Engineer: An aspartate flanked by two prolines stands out in a loop of our target, a protein-tyrosine-phosphatase from Gammaproteobacteria.

The target sequence is MKILFVCLGNICRSPTAHAVMRHKARHLTRWHIESAGTSASHRGEKPDPRSRREGEARGYKFDGIFSRPVKDTDFADYDLLLAMDEANLAELRRRCPPEYQHKLSLFLRFHPDYPALSEVPDPYYGGRGGFTLVLNLIEQGCEAILQQLNSDNAN

The starting minibinder, 66 residues long, is MTKEDIVFEAYKATSMMRDRELFKELDRLEETGQNSNANVMKARAVFLEGKAIAVETYQITLKAVQ

Co-folded model of the target and the binder:
């Protein structure tokens, strides 16, 4: 299973999902986890220090995670491209070749409260409470993805 | 810039504004000691409703300019 987590800048939301899922799937040798942004504006930057602080306090590691834009080859190379919000998803749909459109989904589509809970909001302009909320949503979403996609592999 | 691009940029701006409004409200609730579960759930409900309207508006407007 190859998963690409996508947000706008690849500094707050998608790198957090990257770090969390890498940890949760660490014993799944066939799972490959990466992240990217719909914008190139933060290319090469480490994840936002506030995202790193919250995640590291819970034991997640951000080592080796750097912002990059989505590449056209990502649509072929990954099995799932999971957008943090509808704007991210719409950006991917505008670029994605028709044969790969079925790979695109909202990250929280797997969450048991979907569609009422559908987006991970961008915490960039918020305080500490915003990064805590985002991390909680991301943990829930990553767990739901594992339960649905790893369970299916058991059959 | 195409009409579709203008519509999409407007949607992205609206979507970002909803995110900022949510976190500004959550910060205010925490700072004033009013961050009860009920108040947090109200703030999240307002956010979710605003996002649904923004997406629907985008979809309708996009069809109108195609």
């Amino acid at each position: 299973m190859k998963i690409l987590f996508v947000c706008l800048g690849n500094i707050c939301r998608s790198p957090t999902a990257h770090a969390v899922m890498r940890h949760k799937a660490r014993h799944l040798t066939r799972w490959h986890i990466e992240s990217a942004g719909t914008s190139a504006s933060h290319r090469g930057e480490k994840p936002d220090p506030r995202s790193r602080r919250e995640g590291e306090a819970r034991g997640y590691k951000f080592d080796g995670i750097f912002s990059r834009p989505v590449k056209d080859t990502d649509f072929a190379d990954y099995d799932l491209l999971l957008a943090m919000d509808e704007a991210n998803l719409a950006e991917l749909r505008r670029r994605c070749p028709p044969e790969y459109q079925h790979k695109l989904s909202l990250f929280l589509r797997f969450h048991p409260d979907y569609p009422a809970l559908s987006e991970v909001p961008d915490p960039y302009y918020g305080g500490r409470g915003g990064f805590t909320l985002v991390l909680n949503l991301i943990e829930q979403g990553c767990e739901a993805i594992l339960q649905q996609l790893n369970s299916d592999n058991a059959n | 810039m195409t009409k579709e691009d203008i519509v999409f940029e407007a949607y992205k701006a609206t979507s970002m504004m909803r995110d900022r409004e949510l976190f500004k409200e959550l910060d205010r609730l925490e700072e004033t000691g009013q961050n009860s579960n009920a108040n947090v759930m109200k703030a999240r409900a307002v956010f979710l409703e605003g996002k649904a309207i923004a997406v629907e508006t985008y979809q309708i407007t996009l069809k109108a300019v195609q």

Analyst: Every structure and outcome here is computed by a prediction model, with no binding measured.

Engineer: What does D19K do in the binder's first helix?

Analyst: D19 rests against target P121 and D122 and hydrogen-bonds to the D122 backbone, despite the target's acidic D85 and E119 nearby. The mutant is predicted to bind far worse. It has no reliable pose, but lysine, however attractive its charge, probably cannot keep that close backbone contact.

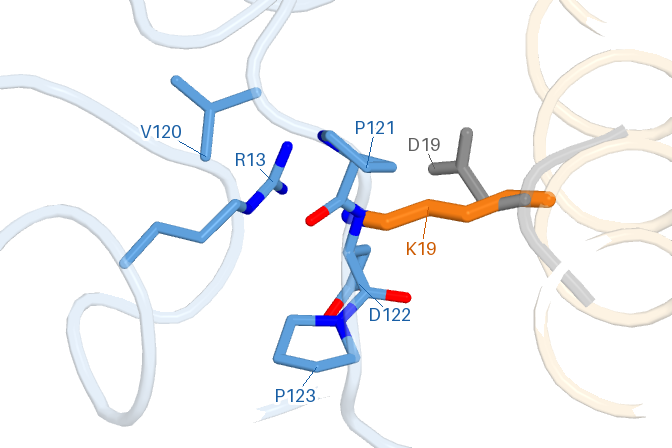
D19K overlaid on the parent's pose, with the old side chain gray, the new one orange, and target R13 and V120 to P123 blue. Here and below, any dashes link polar atoms that lie close in one sampled model; the text follows the consensus of the predictions, so the two can differ.

Engineer: And D19W, replacing the same loop contact with a ring?

Analyst: That is predicted to weaken binding greatly, leaving the binder's placement uncertain. Tryptophan may be too bulky this close to the target backbone.

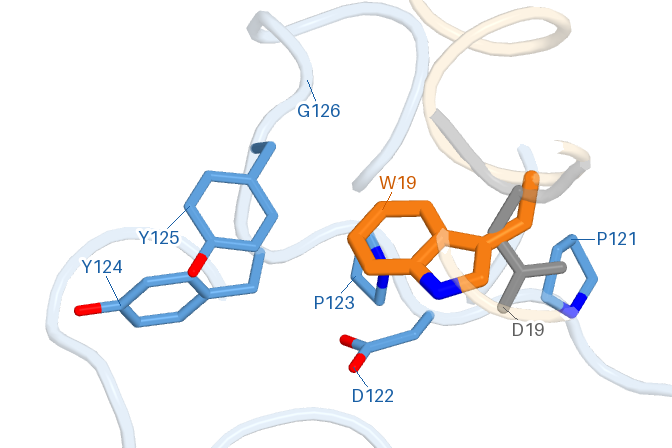
D19W overlaid on the parent's pose, beside target P121 to G126.

Engineer: What about D27L?

Analyst: Binder D27 hydrogen-bonds to the backbone of target G127. With leucine, the design is predicted to bind much worse and finds no convincing pose. Glycine offers only backbone, which likely calls for a polar partner.

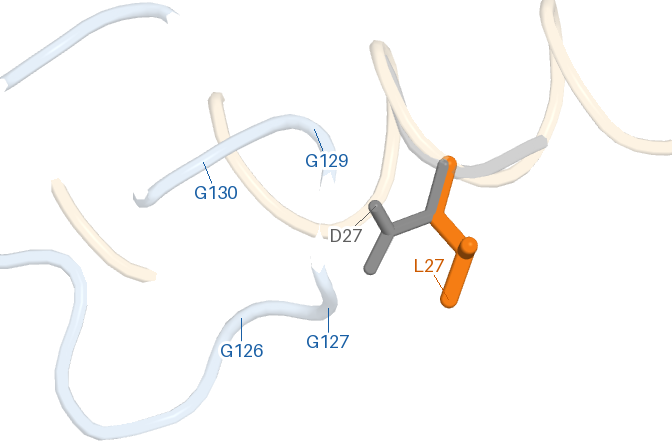
D27L overlaid on the parent's pose, near target G126, G127, G129 and G130.

Engineer: How does D5Q fare?

Analyst: Binder D5 forms a salt bridge with target R94. The substitution is predicted to weaken binding sharply, and no dependable pose emerges. Glutamine can still hydrogen-bond, so the negative charge seems to be what matters.

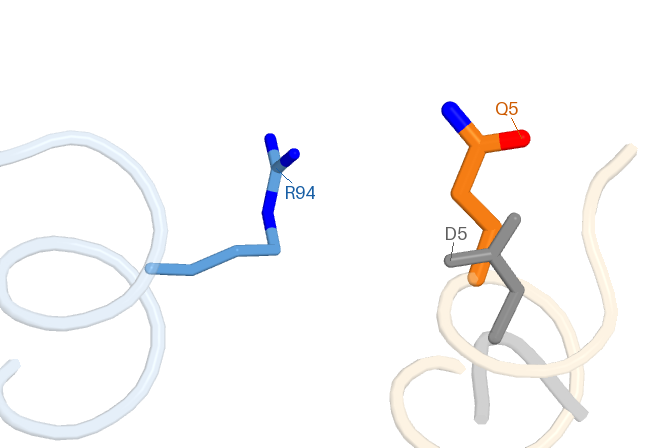
D5Q with target R94.

Engineer: Binder S15 only grazes target A87. What happens with S15L?

Analyst: This mutant is predicted to bind far worse and cannot be placed with confidence. So faint a contact does not explain that, though there may be no room for leucine.

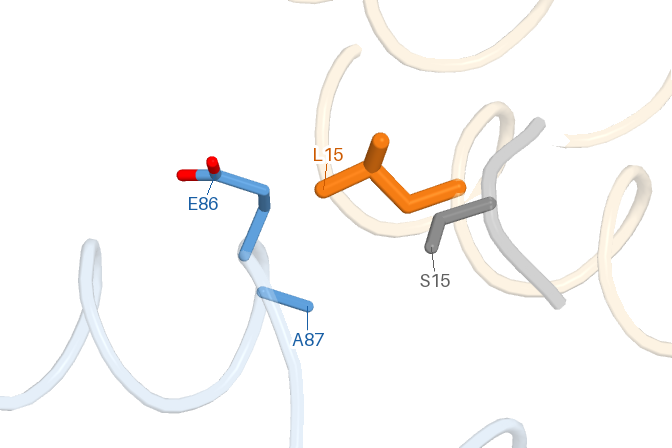
S15L with target E86 and A87.

Engineer: And Y11M?

Analyst: Binder Y11 lies against target E86 and A87 and hydrogen-bonds to the A87 backbone. Methionine is predicted to weaken binding. It still touches A87 but loses the hydrogen bond and the E86 contact, suggesting that tyrosine's ring and hydroxyl suit this helix.

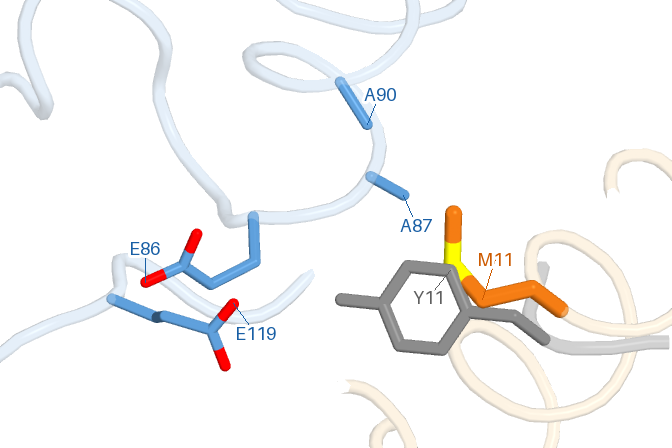
Y11M with target E86, A87, A90 and E119.

Engineer: In the binder's second helix, what does V55L do?

Analyst: V55 sits against target E86. The mutant is predicted to bind far better and becomes the parent sequence. Leucine touches the same residue, while binder D19 is no longer close to the like charge of target E119. Longer reach and a greater preference for helices may seat the binder more comfortably.

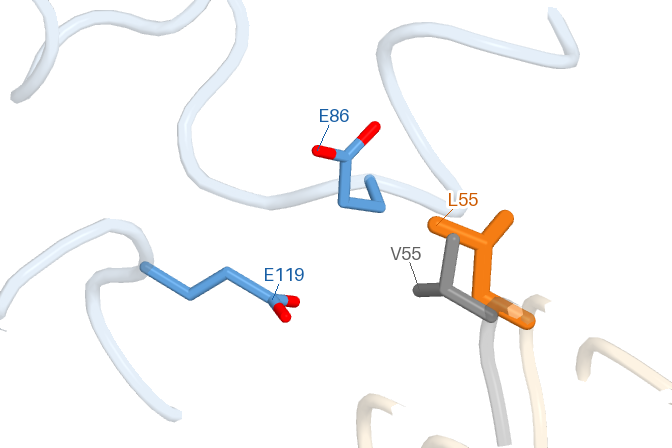
V55L with target E86 and E119.

Engineer: With L55 in place, what about K51E?

Analyst: Binder K51 makes a salt bridge with target E119. Reversing the charge is predicted to weaken binding severely, with no trustworthy pose. The likely cause is an attraction turned into a repulsion.

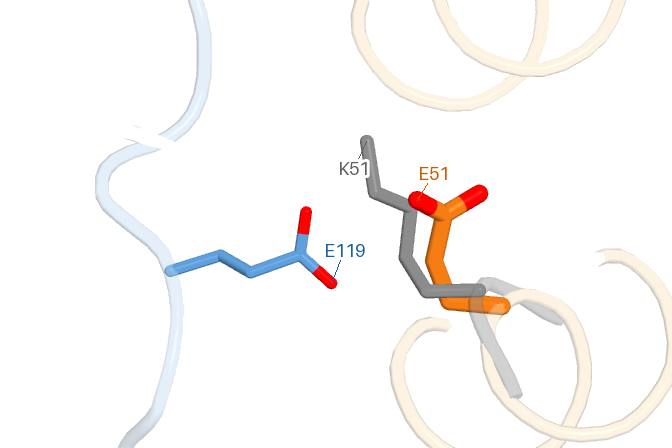
K51E overlaid on the parent's pose, near target E119.

Engineer: How does D19S compare?

Analyst: Binder D19 still touches target P121 and D122 and bonds to the D122 backbone, near target D85. The serine mutant is predicted to bind worse. It keeps the D122 contacts and removes the like charge, but no longer meets P121. Aspartate may simply be the stronger partner for that backbone.

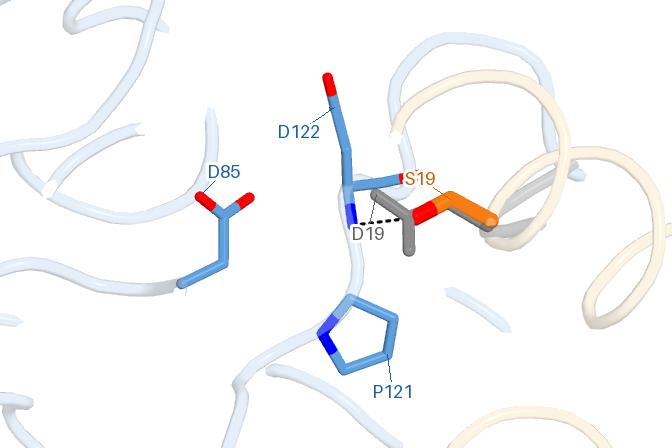
D19S with target D85, P121 and D122.

Engineer: What about E4P, where the binder just brushes target R94?

Analyst: It is predicted to bind about the same, so the parent sequence stays. Proline makes no lasting target contact and is probably tolerated because it sits near the start of the helix.

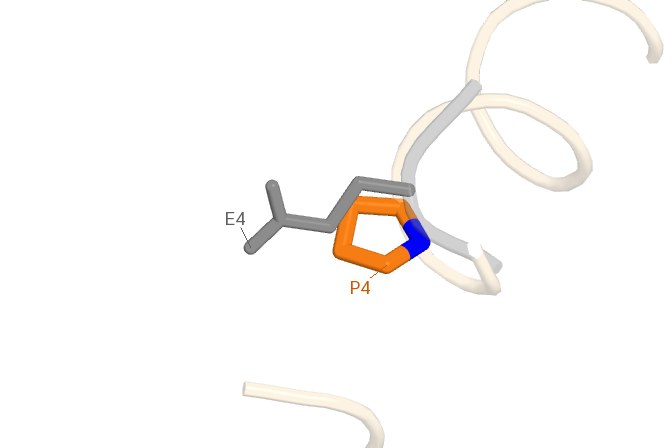
E4P, with no target residue close enough to draw.

Engineer: Binder R20 leans on target Y125. What does R20A do?

Analyst: Predicted binding hardly changes, and R20 is kept. Alanine scarcely reaches Y125, so that packing seems to contribute little in this parent sequence.

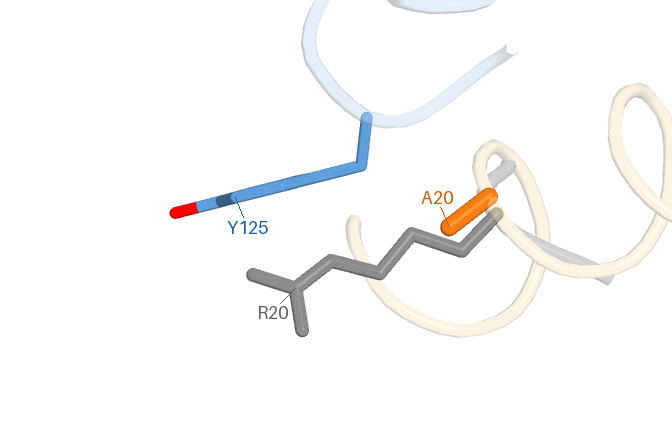
R20A with target Y125.

Engineer: And R20W, facing the same tyrosine?

Analyst: Tryptophan is predicted to weaken binding greatly, and the pose becomes uncertain. Since alanine is tolerated, crowding of the loop by a rigid ring is a likelier cause than the loss of arginine.

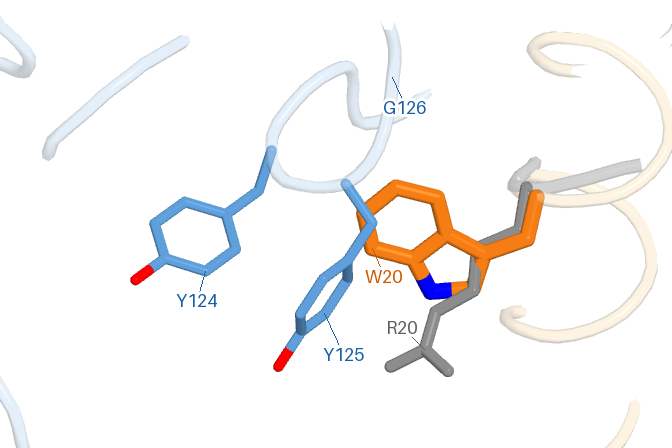
R20W overlaid on the parent's pose, beside target Y124, Y125 and G126.

Engineer: What does D27L do now that the parent sequence has L55?

Analyst: Here binder D27 both touches target G127 and bonds to its backbone. Again the mutant is predicted to bind far worse, without a reliable pose. The gain in the second helix apparently cannot cover for this polar contact.

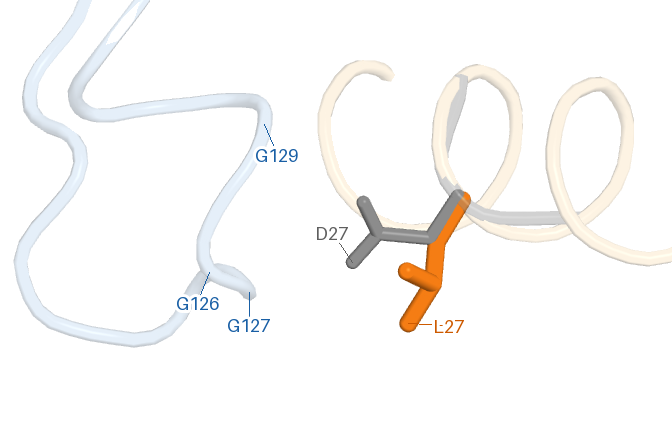
D27L overlaid on the parent's pose, near target G126, G127 and G129.

Engineer: What about F23N?

Analyst: Binder F23 spreads across target P121, D122, P123, G126, G130 and L133. The substitution is predicted to strengthen binding greatly, and it joins L55 in the parent sequence. N23 hydrogen-bonds to the D122 backbone and nestles against target P123, Y125 and G126. Elsewhere, binder E30 gains a hydrogen bond to the backbone of target G129, and binder R44 meets target L117. Binder D19 loses its P121 contact and comes near the charge of D122. A smaller, polar side chain plausibly lets the binder settle along the loop, with new bonds outweighing the lost hydrophobic contact.

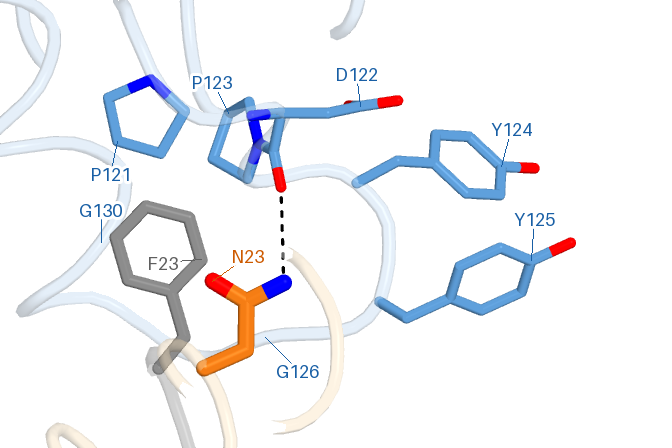
F23N with target P121 to G126 and G130.

Engineer: How does D19K fare alongside N23?

Analyst: Binder D19 now lies near the charges of target D85 and D122, still bonded to the D122 backbone. Lysine is once more predicted to weaken binding drastically, with no clear placement. Fitting the backbone seems to count for more than matching nearby charges.

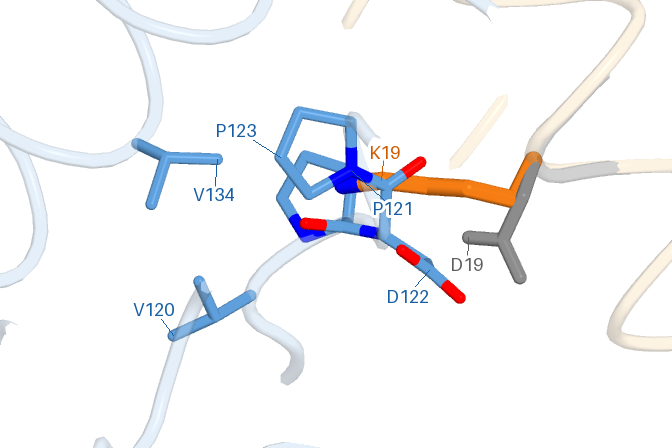
D19K overlaid on the parent's pose, near target V120 to P123 and V134.

Engineer: And R20D?

Analyst: In this parent sequence, binder R20 hydrogen-bonds to target Y125 as well as lying against it. The mutant is predicted to bind much worse and lacks a dependable pose. Those contacts may matter more now, or another acid beside binder D19 may be repelled by the acidic loop. Alanine was tolerated only in the earlier parent sequence and is untested in this one, so either is possible.

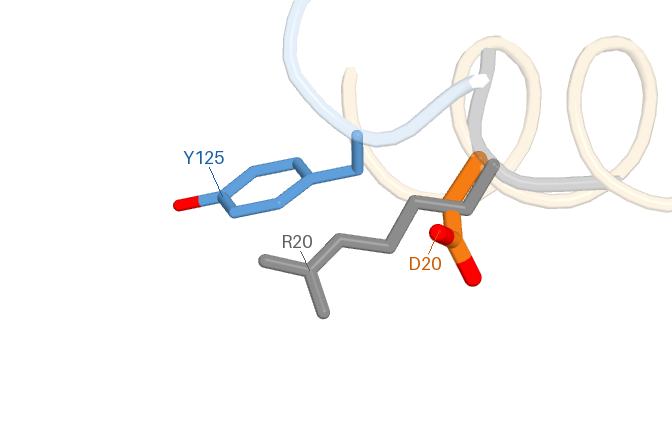
R20D with target Y125.

Engineer: What does E4R do to that glancing contact with target R94?

Analyst: It is predicted to leave binding about the same and is not carried forward. Arginine also just skims R94, probably too lightly for its charge to matter.

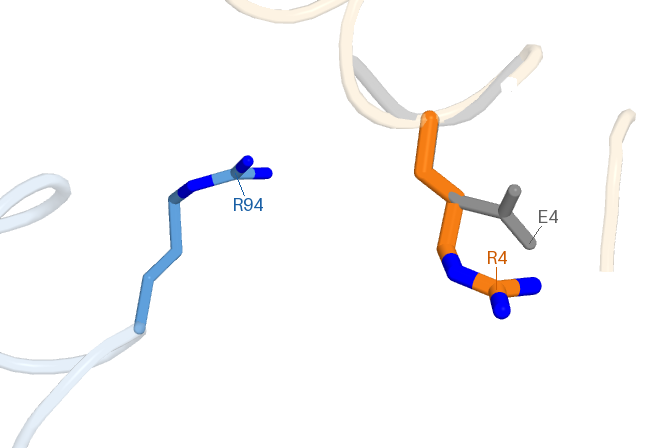
E4R with target R94.

Engineer: And E4D, shortening the acid at that contact?

Analyst: Again, predicted binding is essentially unchanged, and E4 stays. Aspartate makes the same marginal contact, consistent with a position on the rim of the interface.

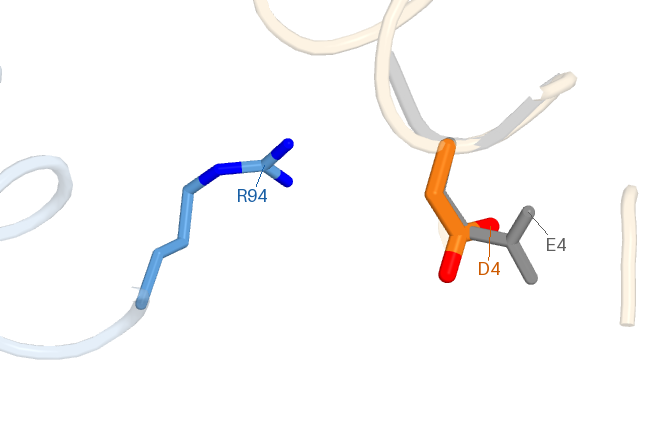
E4D with target R94.

Engineer: Binder L55 rests on target E86. What about L55K?

Analyst: The mutant is predicted to bind about as well, so leucine remains. Lysine keeps the packing and adds a salt bridge with E86. Its long chain may stand in for leucine, while the cost of shedding water may offset the charge pairing.

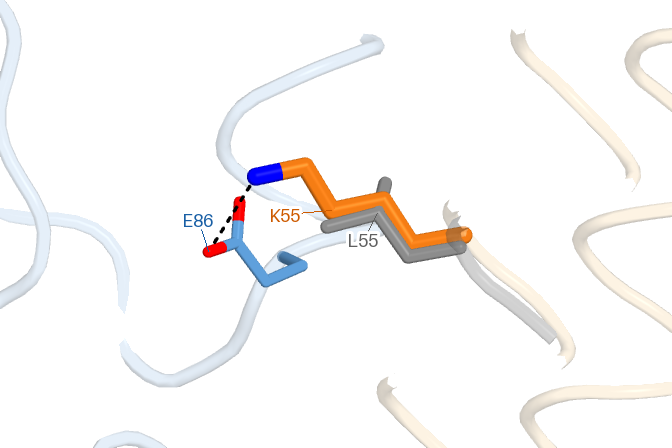
L55K with target E86.

Engineer: Which design ranks highest overall?

Analyst: The one carrying V55L and F23N, which is predicted to bind far better than the start and has a confidently modelled interface.

Its sequence is MTKEDIVFEAYKATSMMRDRELNKELDRLEETGQNSNANVMKARAVFLEGKAIALETYQITLKAVQ

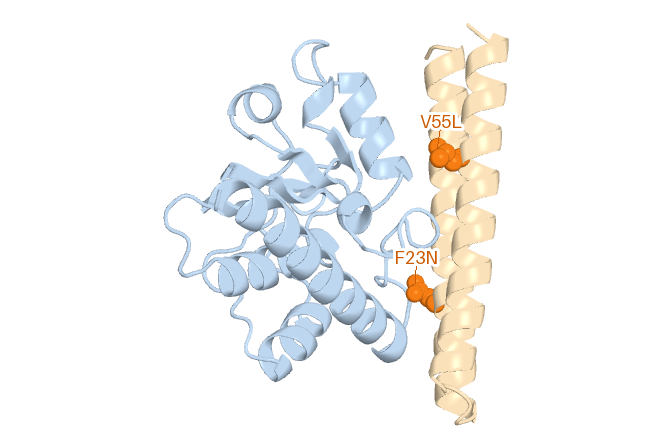
The whole final complex, with the target pale blue, the binder pale orange, and the side chains changed by F23N and V55L as orange spheres.

Engineer: So what does this target want from a binder?

Analyst: The predictions favor short polar side chains along the backbone of the target loop: binder D19 and N23 at target D122, and binder D27 at target G127. They also favor complementary charges, with binder D5 facing target R94 and binder K51 facing target E119. Tyrosine at binder position 11 suits target A87, and at position 55 a side chain longer than valine, either leucine or lysine, suits target E86. Binder F8, K12, L22 and F47 also make contacts, but no mutant tests their importance, while position 4 tolerates varied replacements.

The predictions disfavor added bulk at binder position 15, lysine or tryptophan at 19, tryptophan or aspartate at 20, phenylalanine rather than asparagine at 23, leucine at 27, and removing the charge at 5 or reversing it at 51.